The target is GDP-mannose pyrophosphatase from a Myxococcales bacterium: MDEPIQGRRSTQSDPPHGLPHEVLWTERRFAVHRVQLPLRGGQREPRALLVHPGAVVMLALLDEERVVLIRNHRWTVDRVLLELPAGTCEPDEPPIEGAARELMEETGYRADRIEALPGFWAAPGTSTEWMHVFEATELSWVGQALEADERIEPVILNQSQIRQALQSGEIADAKSIAVLSRWLIGRESTPL

The starting binder is a 120-residue nanobody: QVQLQESGGGLVQPGGSLRLSCAASGSIFDLRWMGWYRQDPGKGRELVALISVNGRIEYAGSVKGRFTISRDNAKNTVYLEMSSLKPEDTAVYYCNALVLLSVNVARWFWGQGTQVTVSS

On the target, the site combines a helix carrying Ile96, Glu97 and Ala100, the loop before it, and a strand running from Arg110 to Ala116. The binder's CDR1 meets Glu97, while its CDR3 lies against the helix and pairs with the strand through backbone hydrogen bonds. Numbering is sequential along each chain, with no antibody scheme. Nothing here has been assayed: all structures and effects on binding are model predictions. Each candidate carries replacements in the binder and is compared with the parent, the best design so far.

True or false: a candidate with L50F, N96D, V103N and A106P would outperform the parent. False, it is predicted to do far worse, and has no reliable pose. Binder Ala106 in CDR3 hydrogen-bonds through its backbone to target Ile114. Proline lacks an amide hydrogen and could disrupt that pairing, but any of the four replacements might contribute.

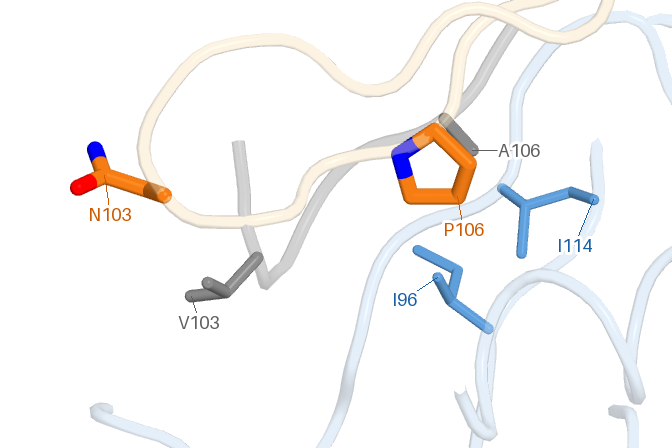
A106P and V103N are laid onto the parent's pose near target Ile96 and Ile114, with old side chains gray, new ones orange and target residues blue. Dashes in these pictures mark polar contacts in a single prediction; the text counts only contacts that most of the models share.

Does W108A outperform the parent? No, they are predicted to perform alike. This CDR3 position no longer rests against target Arg110, but keeps its backbone hydrogen bond to target Asp112. The large ring appears dispensable, perhaps because neighboring contacts rearrange.

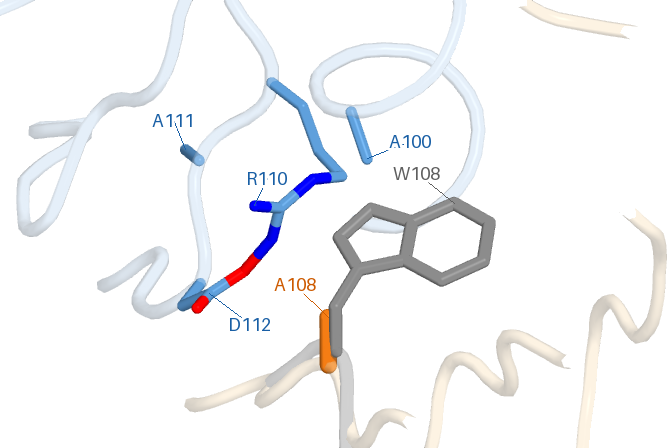
W108A is shown with target Arg110 and Asp112.

Is the N104I candidate a stronger binder than the parent? No, it is predicted to be weaker. Both side chains at this CDR3 position touch target Ala116, and the backbone hydrogen bond to it survives, so the contacts do not explain the loss.

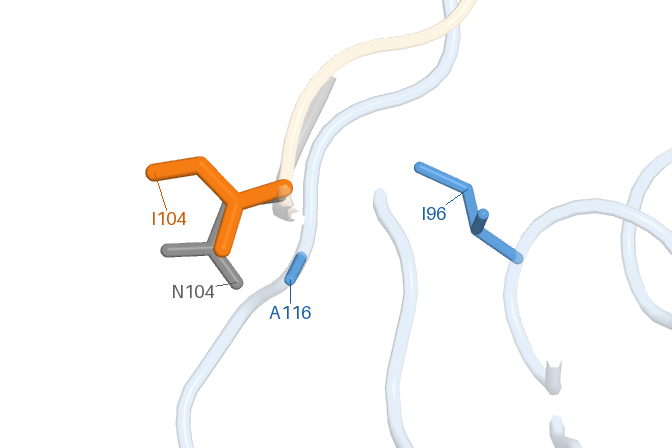
N104I is shown with target Ile96 and Ala116.

Would L98H count as affinity maturation? No, it erodes predicted affinity. Leu98 in CDR3 sits against Glu97 and Ala100 on the target helix. Histidine trades that packing for a hydrogen bond to Glu97, while binder Arg32 loses its salt bridge to the same glutamate. A polar ring seems a poor substitute for leucine's fit.

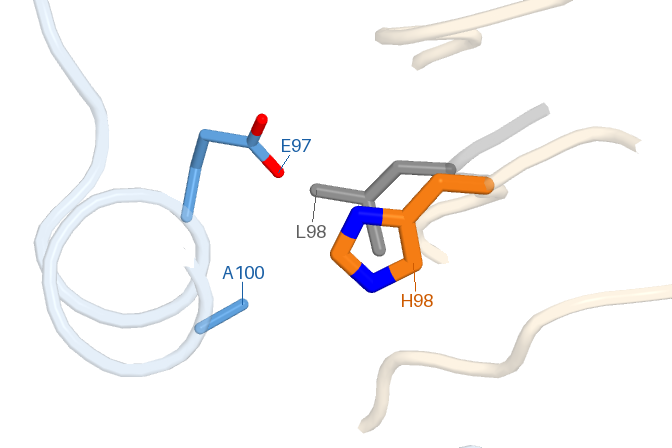
L98H is shown with target Glu97 and Ala100.

True or false: R32V, V103L, R107K and W108Y together would beat the parent. False, predicted binding is far worse, and the model cannot place the binder with confidence. In the parent, Arg32 in CDR1 and Arg107 in CDR3 form salt bridges with target Glu97 and Glu138, respectively. Valine cannot preserve the first, which is one possible cause among four changes.

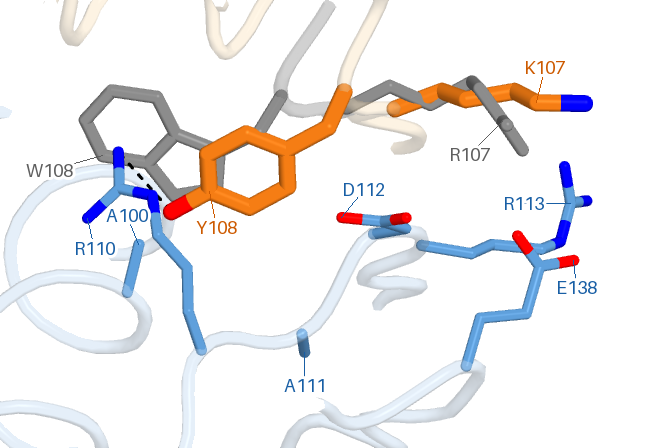
W108Y and R107K are shown with target Arg110, Asp112, Arg113 and Glu138.

Does W33Y bind better than the parent? No, the prediction is about the same. Tyrosine at this CDR1 position loses tryptophan's hydrogen bond to target Glu97 but still lies against that residue, which apparently suffices.

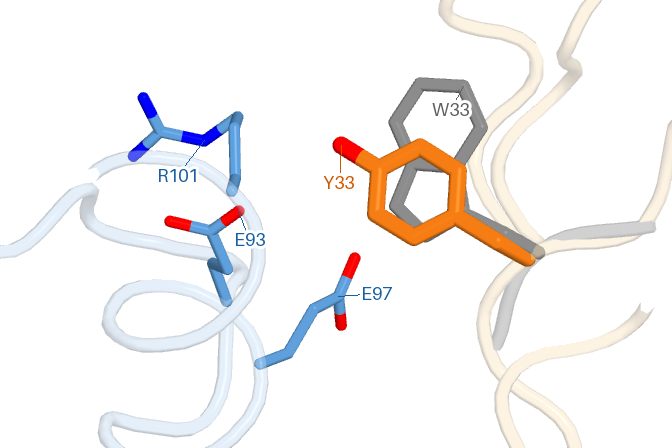
W33Y is shown with target Glu93, Glu97 and Arg101.

Is the candidate with N96D alone a stronger binder? Yes, it is predicted to be stronger, and it becomes the parent. At the base of CDR3, asparagine's hydrogen bond to target Arg110 becomes a salt bridge. Aspartate adds a complementary charge at nearly the same size, which probably outweighs the loss of binder Tyr37's hydrogen bond to that arginine.

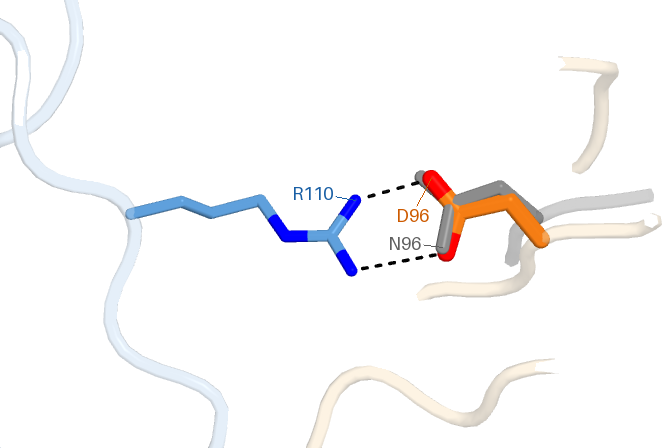
N96D is shown with target Arg110.

Would R56K, D96E, V103D and N104S together mature affinity? No, modelled affinity falls. In this parent, Arg56 in CDR2 forms a salt bridge with target Glu97; lysine loses it and sits near the like charge of target Arg101. Binder Glu96 still pairs with target Arg110, while binder Ser104 keeps the backbone bond to target Ala116 but loses the packing. We cannot say which change costs most.

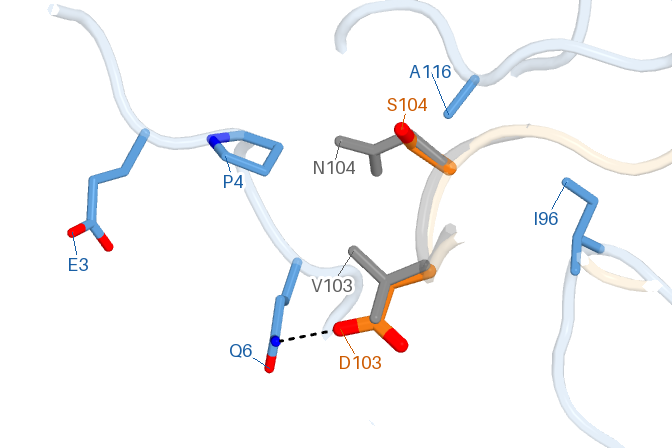
N104S and V103D are shown with target Gln6, Ile96 and Ala116.

True or false: A106P by itself would outperform the parent. False, it is predicted to fare far worse, with no dependable pose. Alanine nestles against target Ile96 and pairs with the backbone of target Ile114, a pairing that proline probably breaks. This replacement alone could account for the first candidate's result, even though that candidate also carried N96D.

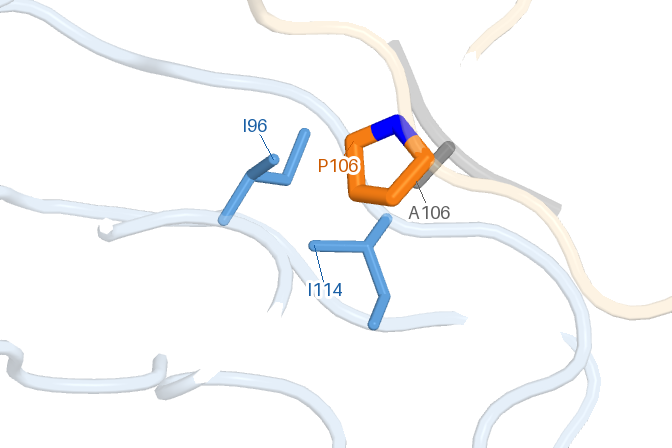
A106P is laid onto the parent's pose beside target Ile96 and Ile114.

Does a candidate with L100I and V105Y outperform the parent? No, the model rates them alike. In CDR3, Ile100 reaches target Pro94 as well as Ile96, and Tyr105 lies against target Arg113 and Glu115, which valine only grazed. More contact does not necessarily improve a design, and the parent stays.

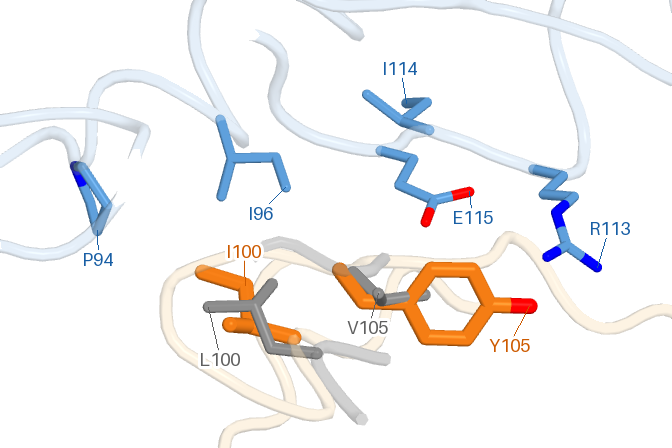
V105Y and L100I are shown with target Pro94, Ile96, Arg113 and Glu115.

Is a candidate with R32K and N54S a stronger binder? No, it is predicted to be much weaker. Lysine keeps the positive charge in CDR1, yet loses both the salt bridge to target Glu97 and the contact with target Pro94. Position 54 in CDR2 only brushes target Asp92 either way. Arginine's reach and broad charged head probably matter, though R32K is not tested alone.

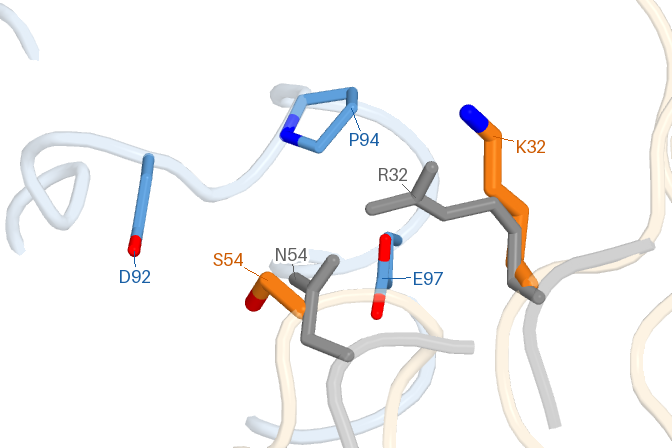
R32K and N54S are shown with target Asp92, Pro94 and Glu97.

Would D96N with L100V be an affinity-maturing change? No, predicted affinity drops sharply. The salt bridge to target Arg110 reverts to a hydrogen bond, undoing the earlier gain. Binder Val100 still touches target Ile96, but its shorter side chain may add to the loss.

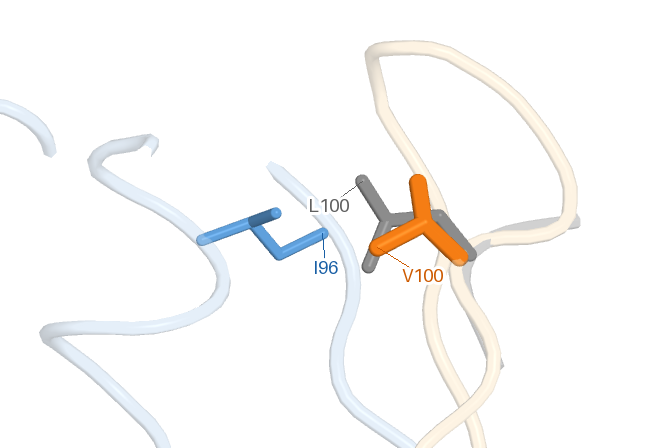
L100V is shown with target Ile96.

True or false: V103T would outperform the parent. False, the two are predicted to tie. Valine and threonine are similar in shape, and either makes only glancing contact with target Ile96, so this CDR3 position seems to have little at stake.

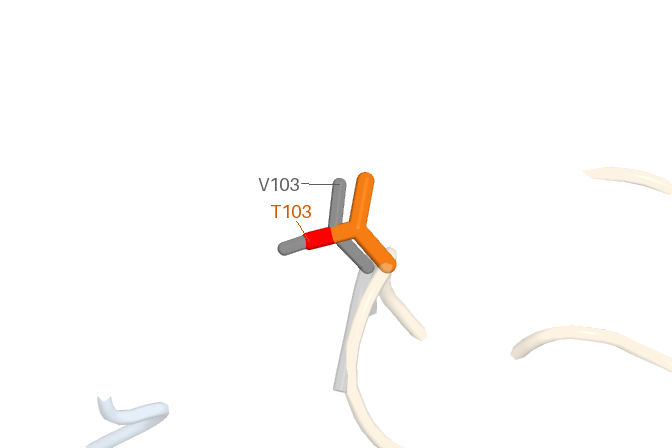
V103T is shown, with no target residue close enough to draw.

Does L98I outperform the parent? No, it underperforms by a wide margin in the prediction. Isoleucine loses leucine's packing against target Glu97 and scarcely reaches target Ala100. It is just as hydrophobic but branches nearer the backbone. Taken with the histidine result, this suggests that the position needs leucine's particular shape.

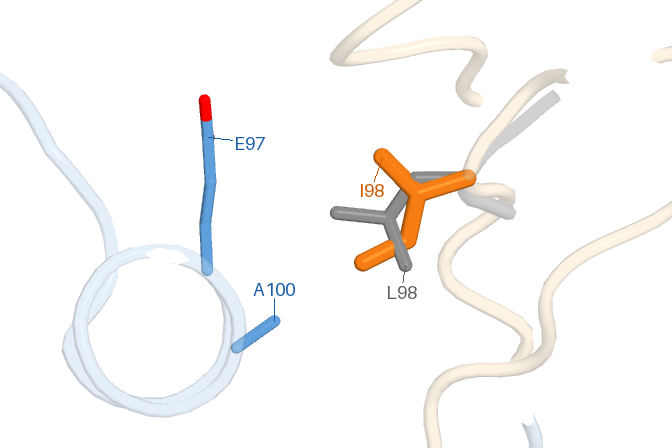
L98I is shown with target Glu97 and Ala100.

Is the W33E candidate a stronger binder? No, it is expected to be far weaker. The hydrogen bond and packing with target Glu97 give way to faint contact with Glu97 and Met104. Placing one carboxylate near another is probably repulsive, a problem the neutral tyrosine did not have.

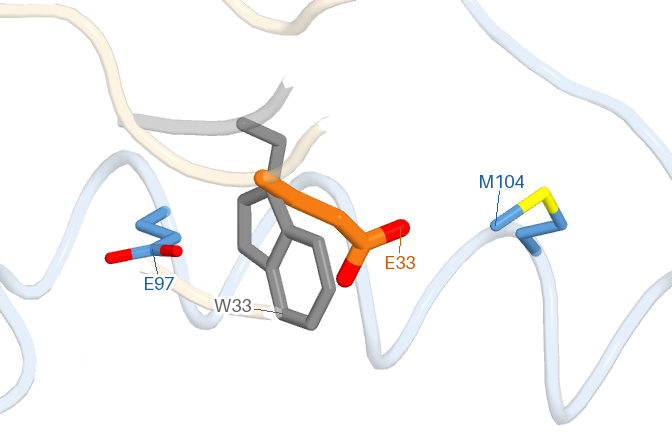
W33E is shown with target Glu97 and Met104.

Would E58K, L100I, V105Y and W108A together mature affinity? Yes, predicted affinity rises, and all four pass into the new parent. Glu58 in CDR2 had no steady contact, whereas lysine forms a salt bridge with target Glu105 and a hydrogen bond to the backbone of target Ala145. Binder Ile100 again reaches target Pro94, Tyr105 now hydrogen-bonds to target Arg113, and Ala108 keeps the backbone bond to target Asp112. Those three replacements made little difference earlier, so the charge reversal is the likeliest source of the gain, although no candidate isolates it.

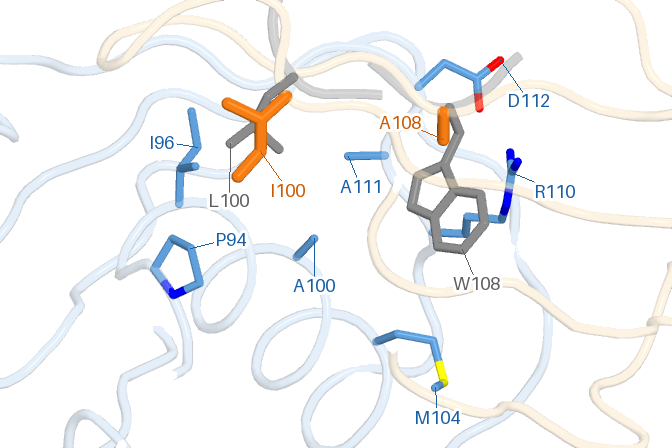
W108A and L100I are shown with target Pro94, Ile96, Arg110 and Asp112.

True or false: W33T with L101F would outperform this parent. True, it is predicted to bind better, and both replacements are kept. Threonine gives up tryptophan's packing on target Glu97 and Arg101, but hydrogen-bonds to Glu97 through both side chain and backbone. Binder position 101 in CDR3 has no steady target contact before or after. The contacts point to threonine, but an indirect effect of phenylalanine remains possible.

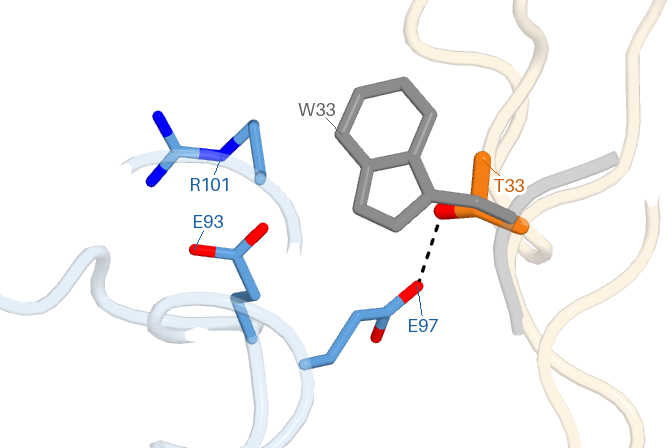
W33T is shown with target Glu93, Glu97 and Arg101.

This last candidate is the best overall. It carries W33T, E58K, N96D, L100I, L101F, V105Y and W108A, has a confidently modelled interface, and is predicted to bind far better than the starting design.

Its sequence is: QVQLQESGGGLVQPGGSLRLSCAASGSIFDLRTMGWYRQDPGKGRELVALISVNGRIKYAGSVKGRFTISRDNAKNTVYLEMSSLKPEDTAVYYCDALVIFSVNYARAFWGQGTQVTVSS

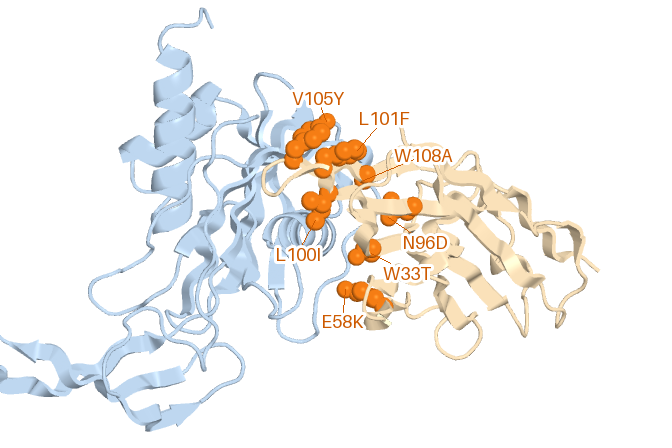
The final complex is shown with the target pale blue, the binder pale orange and the side chains that differ from the start as orange spheres.

So what does this target want? The predictions favor complementary charges: binder Arg32 against target Glu97, binder Asp96 against target Arg110, and probably binder Lys58 against target Glu105. At binder position 33 they favor a neutral side chain that can hydrogen-bond to or pack against target Glu97. Against the helix, they favor leucine at binder position 98 and accept leucine or isoleucine at 100. Along the strand, binder Asn104, Ala106 and Ala108 hold backbone bonds to target Ala116, Ile114 and Asp112, with no need for a large side chain at 108.

In the binder, the predictions argue against proline at 106, glutamate at 33, histidine or isoleucine at 98, and isoleucine at 104. They also counsel caution in replacing Arg32, even with lysine.